# Tuning an antibody Fv against a Bradyrhizobium lysozyme

The target is a lysozyme from an unclassified Bradyrhizobium, possibly one domain of it: MKTAHKAGAAGAGAIVLACAFIQPWEGLWTTAKVDTIGTGRPVTWCYGETEGPVKVGQKFTPKQCEDMLAAKLPRYNDEISRCIHVPISDKTRAAFISFAYNVGSAGFCRSSSARRLNAGDYRGACDGLMQWTRAQGKVVRGLVNRRTKERQLCLEGLTDVDVNRAAKADRGPVPAAHHYRWTDYVRNWWRIFVSKISL

The starting binder is an antibody Fv: VH: QVQLVQSGAEVKKPGASVKVSCKASGYDSDDGAMVWVRQAPGQGLEWMGDLYQLGDYIFYSENFKGRVTMTRDTSTSTVYMELSSLRSEDTAVYYCARDSDSFMMMGHWGQGTLVTVSS VL: DIQMTQSPSSLSASVGDRVTITCQASQDISSFLSWYQQKPGKAPKLLIYYAYRLKDGVPSRFSGSGSGQDYTLTISSLQPEDFATYYCLQESITTMTFGQGTKLEIK

Co-folded model of the target and the binder:
Amino acid sequence: MKTAHKAGAAGAGAIVLACAFIQPWEGLWTTAKVDTIGTGRPVTWCYGETEGPVKVGQKFTPKQCEDMLAAKLPRYNDEISRCIHVPISDKTRAAFISFAYNVGSAGFCRSSSARRLNAGDYRGACDGLMQWTRAQGKVVRGLVNRRTKERQLCLEGLTDVDVNRAAKADRGPVPAAHHYRWTDYVRNWWRIFVSKISL
Amino acid sequence: QVQLVQSGAEVKKPGASVKVSCKASGYDSDDGAMVWVRQAPGQGLEWMGDLYQLGDYIFYSENFKGRVTMTRDTSTSTVYMELSSLRSEDTAVYYCARDSDSFMMMGHWGQGTLVTVSS
Amino acid sequence: DIQMTQSPSSLSASVGDRVTITCQASQDISSFLSWYQQKPGKAPKLLIYYAYRLKDGVPSRFSGSGSGQDYTLTISSLQPEDFATYYCLQESITTMTFGQGTKLEIK
Repeated sequence: MKTAHKAGAAGAGAIVLACAFIQPWEGLWTTAKVDTIGTGRPVTWCYGETEGPVKVGQKFTPKQCEDMLAAKLPRYNDEISRCIHVPISDKTRAAFISFAYNVGSAGFCRSSSARRLNAGDYRGACDGLMQWTRAQGKVVRGLVNRRTKERQLCLEGLTDVDVNRAAKADRGPVPAAHHYRWTDYVRNWWRIFVSKISL
Repeated sequence: QVQLVQSGAEVKKPGASVKVSCKASGYDSDDGAMVWVRQAPGQGLEWMGDLYQLGDYIFYSENFKGRVTMTRDTSTSTVYMELSSLRSEDTAVYYCARDSDSFMMMGHWGQGTLVTVSS
Repeated sequence: DIQMTQSPSSLSASVGDRVTITCQASQDISSFLSWYQQKPGKAPKLLIYYAYRLKDGVPSRFSGSGSGQDYTLTISSLQPEDFATYYCLQESITTMTFGQGTKLEIK
């Protein structure tokens, strides 16, 4: 079930949308398994969960998995909100949440997308997502596809109505500082993505 | 109103090439992927490859690698698929298809182009 | 490469029947699967994406389920317009693969 906690007034609709948007890319693992392809071979479950005291073979319902994802996304929204200094719509925010879930919030905040966004170049911010299509030094079709759809969602959020809504909603408090290393974000993203797509 | 309009039917001899066009309207032509799929008479659907128009990423099925080339003309919102060294088993209807929004796979399809390869 | 095995290859049924079509992937595809309907002489039409999400405008008698390697399309009460060929499609990190198709015919 959806959670509204930690999202603040700004971005509650973005969390719901991001939850729906992220699910296809992460896939659903109702039984915890070792990701035998990714570096580190983490135990993975639900929609890309890898951190916690979960044992291989432990089972989850689809509802539990959805609730876990919905519970994590406010943290990602809070983290990226610290580096977003202009109003954005729910759709654009959901795209950036999806991106940060994949590459890490620190990755988003250091990206050309974040810089362009804060300079008022909204279309350029969406386009910048296309710079993140590589894994292990190679362009990966699944990343190209995901970035393309994230960019499309980002651009859909640039209508006057969506921007006006975001401006009204984006007056909540600034969230706390980052605690994640960049290398952990990139490594985690690769493991989750590869384990779900490397079929 | 979103549409994909393909070029007309073609008859070719073995060893020739065919170039099928797919013109998009109602889209931003620099967005998303254009996917090519074919269907031989009485048979199922077969993925040929896709072109991601922003960034010019192109991915080909191994079954067609070396014979298929995908290109685009942004000024006319048209994507092209060229299949070379045609064989009789390349007789098929060729479709272009594209995402209809950020959540869907191939939600919009062209009308199909029949290519007949016969001696 | 990922192979998709669709069952049955053909099926005869009557209006009002409950119909089930299955697809099995050669490896886990993490619900990254869609279902298409195709009528003779026409392009395929998307029914369901992400295994269970109904495209807008598709009747609610269509539903999808499954995870991992095994996926199912269900038509709860068959209508005359549902006689067609049905395809599943997987999209992996590297490729797309269609099932062989299931031809649904009127009994």

HC and LC denote the binder's heavy and light chains, each numbered sequentially. Residues without a chain label belong to the target.

The site is mostly helical. One side runs from L17 to E26 and into a loop bearing L28 and W29. The other takes in D127, M130, a loop carrying T133, V139 and V140, and the helical stretch from R141 to E156.

All structures and outcomes here are computed, not measured.

## Trial 1: HC Y57L/D99Q

HC Y57, in CDR-H2, hydrogen-bonds to T133 and the M130 backbone and rests against V139 and V144. HC D99, in CDR-H3, forms a salt bridge with K149. Is HC Y57L/D99Q worth making?

Result: Probably not; binding is predicted to fall sharply. No reliable pose emerges. Leucine lacks the ring and hydroxyl, and glutamine lacks the charge, so either could be responsible.

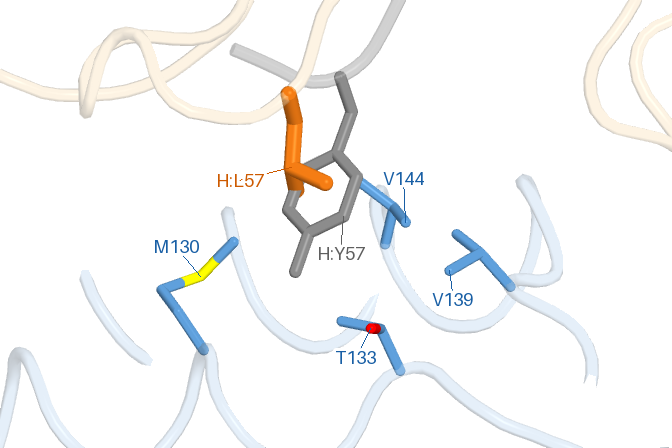
HC Y57L beside M130, T133, V139 and V144, with the old side chain gray, the new one orange and the target blue. In every panel, a dashed line is a polar contact in that particular model; the text counts only contacts that most of the models share.

## Trial 2: HC L54F/D101G

HC L54 lies against M130 and R151, while HC D101 only grazes Q152 and E156. Is HC L54F/D101G a gain, a loss or a wash?

Result: A predicted gain, and this becomes the running best. HC F54 keeps both contacts and reaches D127, while HC S102 picks up a hydrogen bond to E156. The ring may cover this patch better, and glycine removes an acid near E156. Either could help.

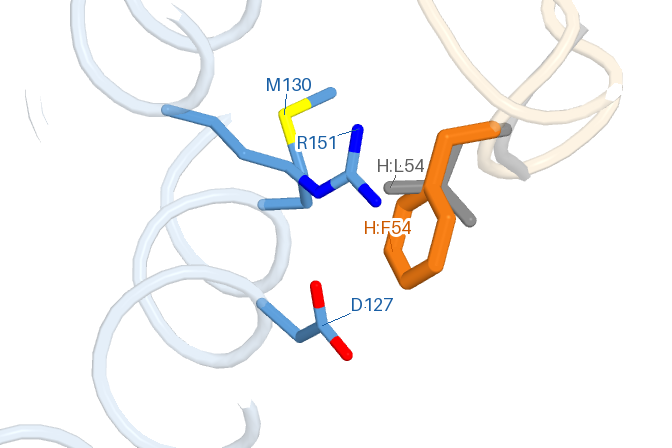
HC L54F with D127, M130 and R151.

## Trial 3: HC F59Y/S102T

HC F59 sits against V140, R141 and V144. HC S102 touches Q152 and L153 and bonds to E156. If HC F59Y/S102T were built, would it beat the running best?

Result: Probably not; it is predicted to fall far short, with no dependable pose. An added hydroxyl or methyl may crowd a snug surface, but the cause is unresolved.

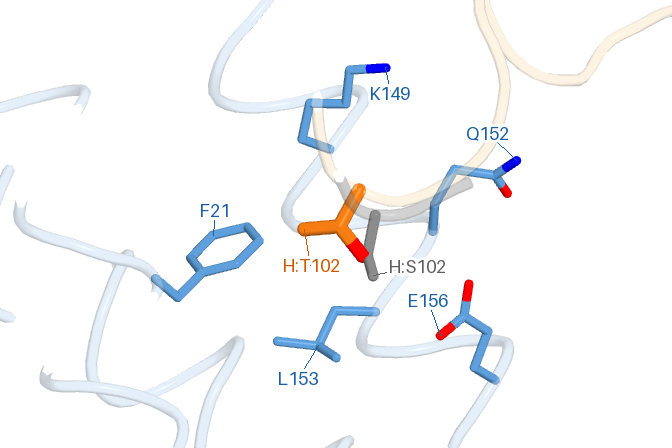
HC S102T, overlaid on the earlier pose, near Q152, L153 and E156.

## Trial 4: HC D28G/D99F, LC S30A

HC D28 has no stable contact, HC D99 pairs with K149, and LC S30 brushes Q23, P24, G27 and L28. Are these substitutions worthwhile?

Result: Probably not; weaker binding is predicted. HC F99 merely skims R141 and N145, and LC A30 has no lasting contact. The binder shifts, pulling HC Y52 off N145 and T148. Losing a polar partner for K149 is a plausible cause.

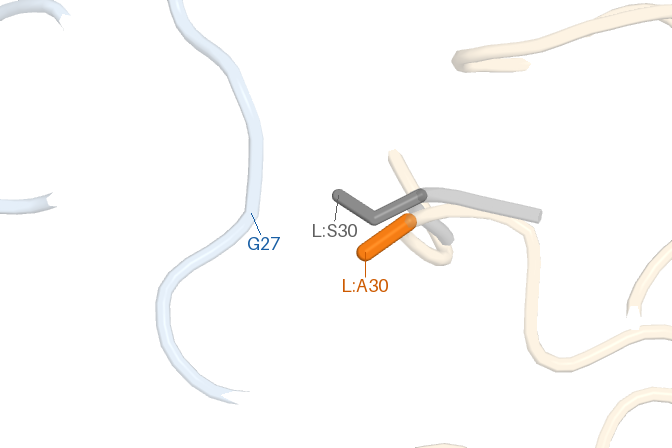
LC S30A near G27, with the old binder overlaid on the new pose.

## Trial 5: HC F54V, LC F32E/T94Q

HC F54 covers D127, M130 and R151. LC F32 leans on P24 and W25, and the LC T94 backbone bonds to R141. Do these changes add up to a gain, a loss or a wash?

Result: A large predicted loss, without a trustworthy pose. Valine may be too short for its patch, and glutamate would put negative charge near E26. Neither explanation is tested alone.

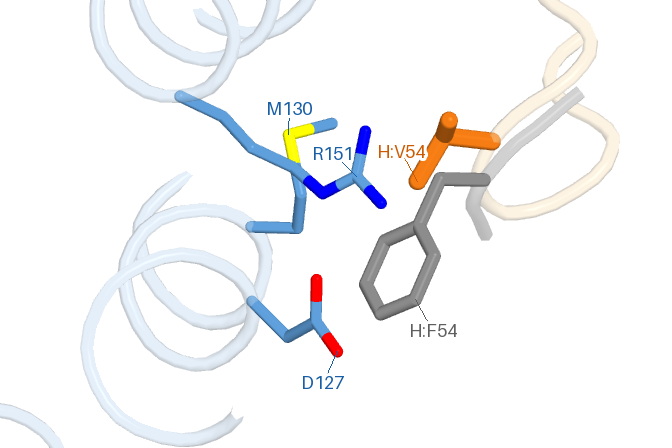
HC F54V with D127, M130 and R151.

## Trial 6: HC F54L, LC F32Y/Y50F

HC F54 returns to leucine. LC F32, on P24 and W25, gains a hydroxyl, while LC Y50, on P24, loses one. Would this variant outdo the running best?

Result: Probably not; it is expected to bind less well. LC Y32 adds hydrogen bonds to the P24 and W25 backbone, and LC F50 stays on P24. However, HC L54 gives up D127, and HC S102 loses its bond to E156. The light chain's new bonds apparently fail to compensate.

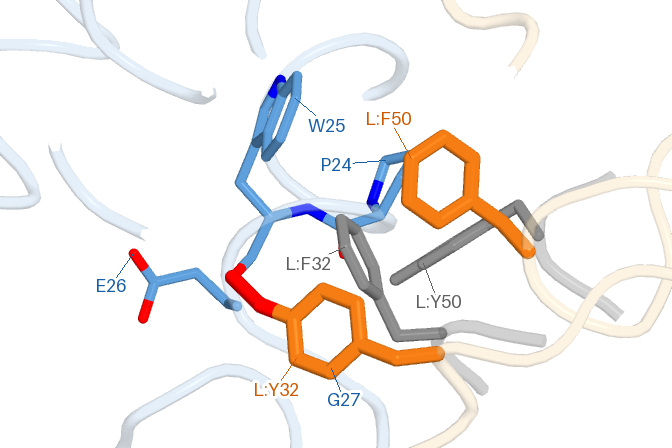
LC F32Y/Y50F by P24, W25, E26 and G27, with the old binder overlaid on the new pose.

## Trial 7: HC D28L/F54Y/D99N

HC D28 still has no regular partner, HC F54 spans D127, M130 and R151, and HC D99 holds K149. Is HC D28L/F54Y/D99N worth it?

Result: Not for binding; little change is expected, so the running best stays. HC Y54 covers the same patch, HC N99 hydrogen-bonds to K149, and HC L28 remains uninvolved. Either ring seems to suit HC 54, and a short, neutral polar group may suffice at HC 99.

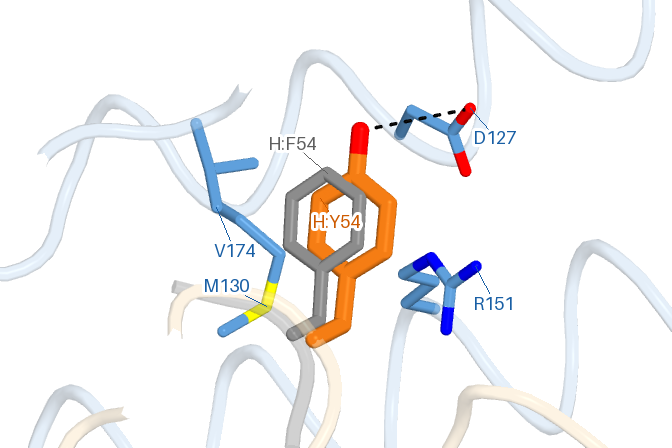
HC F54Y with D127, M130 and R151, the old binder overlaid on the new pose.

## Trial 8: HC Y52A, LC D28N/S30R

HC Y52 lies across V144, N145 and T148. In CDR-L1, LC D28 touches L28, and LC S30 skims the nearby backbone region from Q23 to L28. Is this set a gain, a loss or a wash?

Result: A heavy predicted loss. The pose moves, and LC R30 reaches W29 and bonds to the E26 and L28 backbone, while LC N28 grazes K33. HC A52 hardly reaches V144 and T148, suggesting that new contacts at the edge cannot replace a central ring.

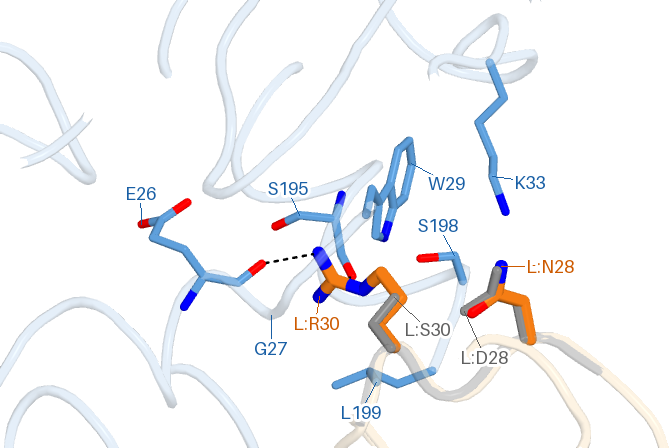
LC D28N/S30R near E26, G27, W29 and K33, with the old binder overlaid on the new pose.

## Trial 9: HC Y52E/F103G, LC S92F

HC Y52 covers V144, N145 and T148, HC F103 meets F21, and LC S92 has no consistent contact. Would a binder with all these substitutions come out ahead?

Result: Probably not; it is predicted to trail badly, and no convincing pose is found. Stripping away both heavy-chain rings likely sacrifices hydrophobic packing, though added bulk at LC 92 could also interfere.

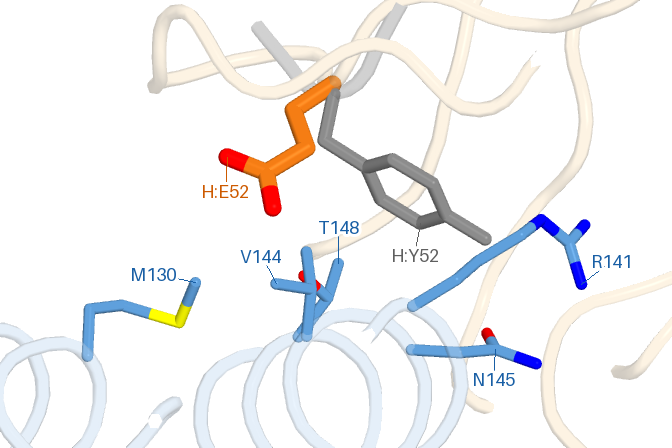
HC Y52E, overlaid on the earlier pose, near V144, N145 and T148.

## Trial 10: LC S30E/S92A

LC S30 lightly touches Q23, P24, G27 and L28, while LC S92 holds nothing steadily. Is LC S30E/S92A worth a try?

Result: Probably not; a steep drop in binding is predicted, with no credible pose. The old contacts do little to explain it. Repulsion between the new glutamate and E26 is one possibility.

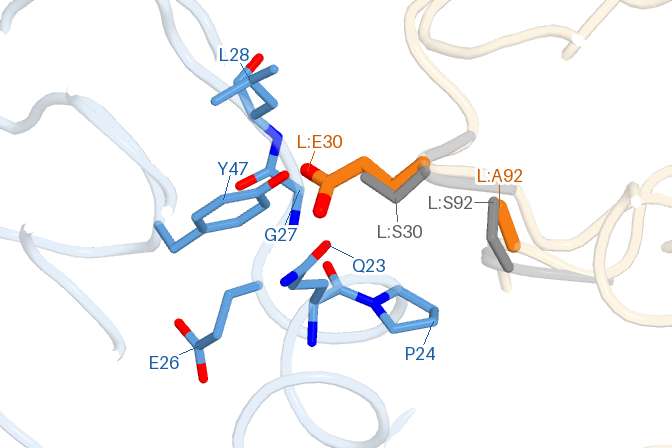
LC S30E/S92A, overlaid on the earlier pose, with Q23, P24, E26, G27 and L28.

## Trial 11: HC M104N/M105R, LC I93W

HC M104 just reaches K149, HC M105 has no stable partner, and LC I93, in CDR-L3, brushes R141. Do the replacements bring a gain, a loss or a wash?

Result: A predicted gain, carried forward as the running best. LC W93 settles against V140, G142 and L143 and makes a backbone hydrogen bond with G142. The HC N104 backbone bonds to K149, while HC R105 grazes N145 and K149. A broad indole plausibly suits that nonpolar patch, but the credit cannot be divided.

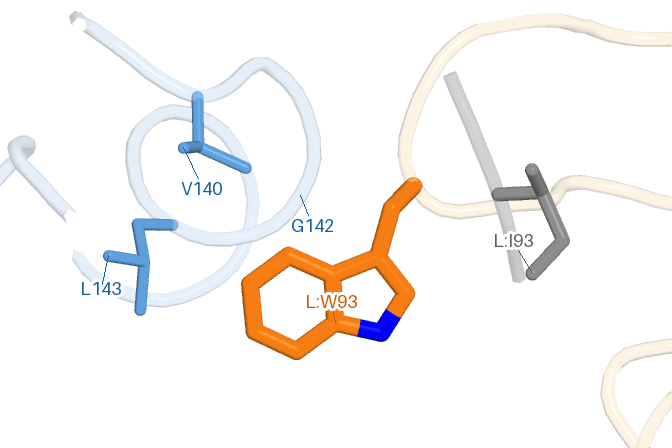
LC I93W with V140, G142 and L143, the old binder overlaid on the new pose.

## Trial 12: HC Q53P, LC F32K

HC Q53 makes no steady contact, and LC F32 rests on P24 and W25. Would proline and lysine here beat the running best?

Result: Most likely, yes; binding is predicted to improve, and both are kept. HC P53 stays off the target, and LC K32 only skims P24 through G27, but LC Y50 now lies against Q23 and bonds to its backbone. Direct contacts explain little. Lysine may complement E26, or proline may steady CDR-H2.

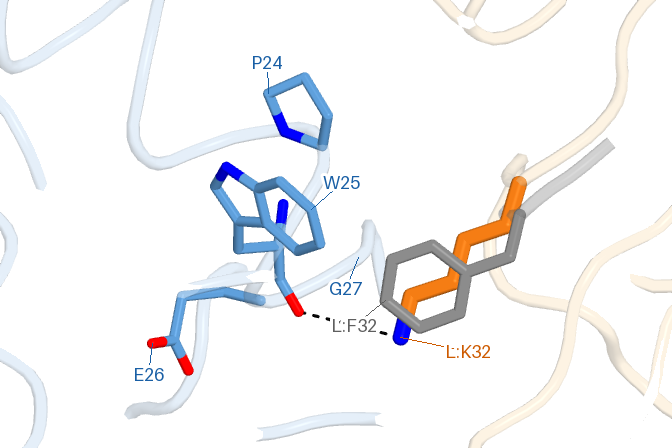
LC F32K beside P24, W25, E26 and G27.

## Trial 13: HC G32N/Y57I

HC G32 barely reaches T148 and Q152. HC Y57 bonds to M130 and T133 and also covers V139 and V144. Is HC G32N/Y57I worth making?

Result: Probably not; much weaker binding is predicted. HC I57 retains only V144. The pose shifts, and HC N32 bonds to K149 while HC D99 loses its salt bridge there. As in trial 1, an aliphatic side chain seems a poor stand-in for this tyrosine, though competition for K149 may contribute.

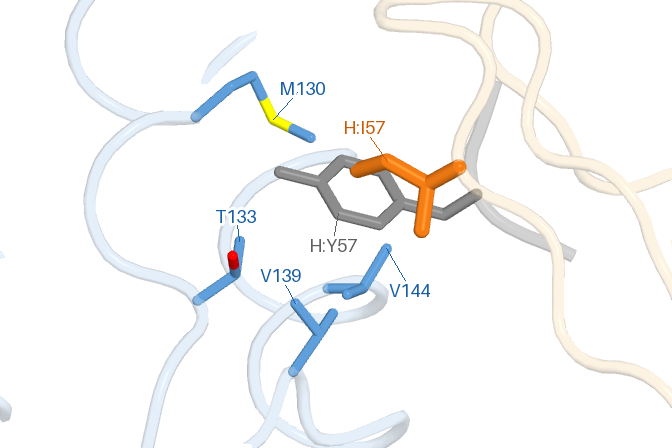
HC Y57I with M130, T133, V139 and V144.

## Trial 14: HC D31R, LC Y50K

HC D31 touches Q152. LC Y50, in CDR-L2, lies on Q23 and P24 and bonds to the Q23 backbone. Is adding positive charge at both a gain, a loss or a wash?

Result: A large predicted loss. HC R31 forms a salt bridge with E156, and LC K50 bonds to the P24 backbone. But the ring's packing is gone, and the shifted binder loses contacts with T148, K149 and L153. The new polar links probably cost too much fit elsewhere.

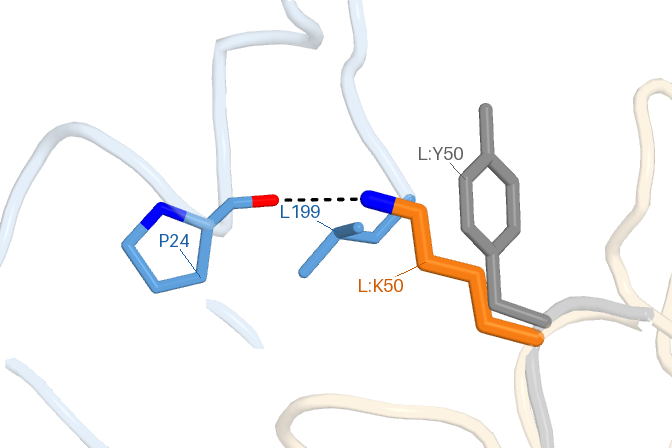
LC Y50K near P24, with the old binder overlaid on the new pose.

## Trial 15: LC E91D/T94D

LC E91 lies against R141, forms a salt bridge with it and bonds to N145. LC T94 now only grazes R141. Would LC E91D/T94D outperform the running best?

Result: Probably not; they are predicted to be about even, and neither substitution is kept. LC D91 preserves the salt bridge but loses N145, while LC D94 stays marginal. The charge at LC 91 may matter more than its reach.

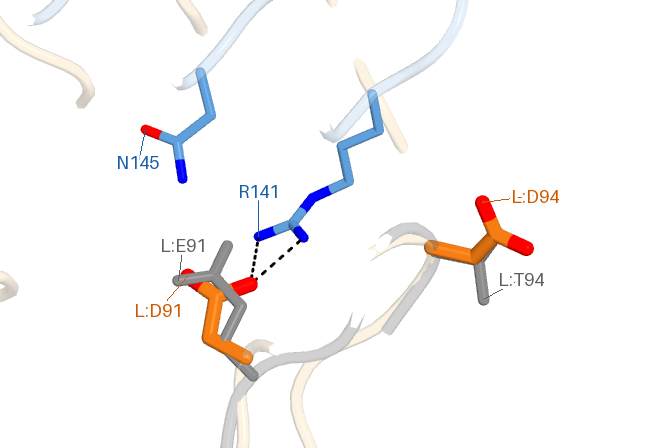
LC E91D/T94D with R141 and N145.

## Trial 16: HC S102P, LC Y52D/T94D

HC S102 sits against Q152 and L153. LC Y52 scarcely touches Q23, and LC T94 skims R141. Are these substitutions worthwhile?

Result: Not for binding; no real change is expected, and the running best stands. HC P102 keeps both contacts and adds E156, LC D52 has no steady partner, and LC D94 still just brushes R141. HC 102 apparently needs no hydroxyl, and the light-chain positions seem peripheral.

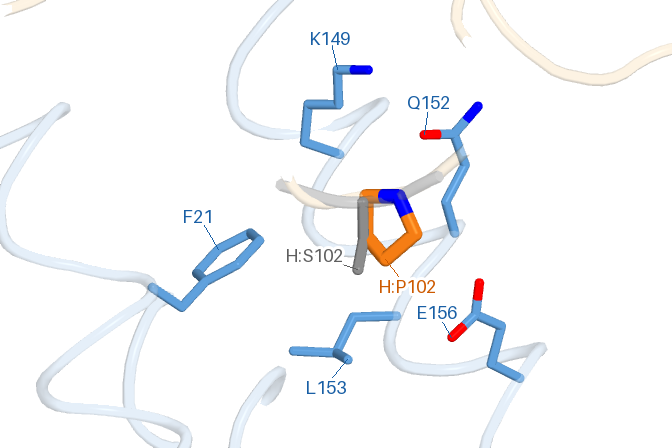
HC S102P near Q152, L153 and E156.

## The final design

The overall best comes from trial 12. It carries HC Q53P/L54F/D101G/M104N/M105R and LC F32K/I93W, and is predicted to bind far better than the start, with a confidently modelled interface.

Its sequences are: VH: QVQLVQSGAEVKKPGASVKVSCKASGYDSDDGAMVWVRQAPGQGLEWMGDLYPFGDYIFYSENFKGRVTMTRDTSTSTVYMELSSLRSEDTAVYYCARDSGSFNRMGHWGQGTLVTVSS VL: DIQMTQSPSSLSASVGDRVTITCQASQDISSKLSWYQQKPGKAPKLLIYYAYRLKDGVPSRFSGSGSGQDYTLTISSLQPEDFATYYCLQESWTTMTFGQGTKLEIK

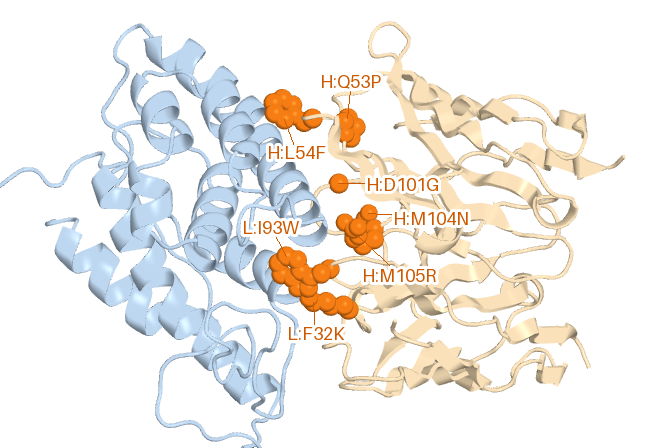
The final complex, with the target pale blue, the binder pale orange and side chains that differ from the start as orange spheres.

## What this target wants

The predictions favor aromatic coverage from CDR-H2: tyrosine at HC 52 over V144, N145 and T148, phenylalanine or tyrosine at HC 54 over D127, M130 and R151, and tyrosine at HC 57 for its ring and its bonds to M130 and T133. HC F59 on R141 and V144, HC F103 on F21, LC Y50 on Q23 and P24, and LC W93 on V140, G142 and L143 extend that packing.

They also favor polar partners for the target's basic residues. HC D50 and an acid at LC 91 pair with R141, aspartate or asparagine at HC 99 meets K149, and HC D30 pairs with R151. Serine or proline fits at HC 102, and the best design has lysine at LC 32, near E26.

The modelled losses argue against shrinking the heavy-chain rings, putting glutamate at LC 30 or LC 32, and buying new polar contacts at the expense of packing along V144 to L153. Every trial combines substitutions, so these preferences for individual positions remain inferences.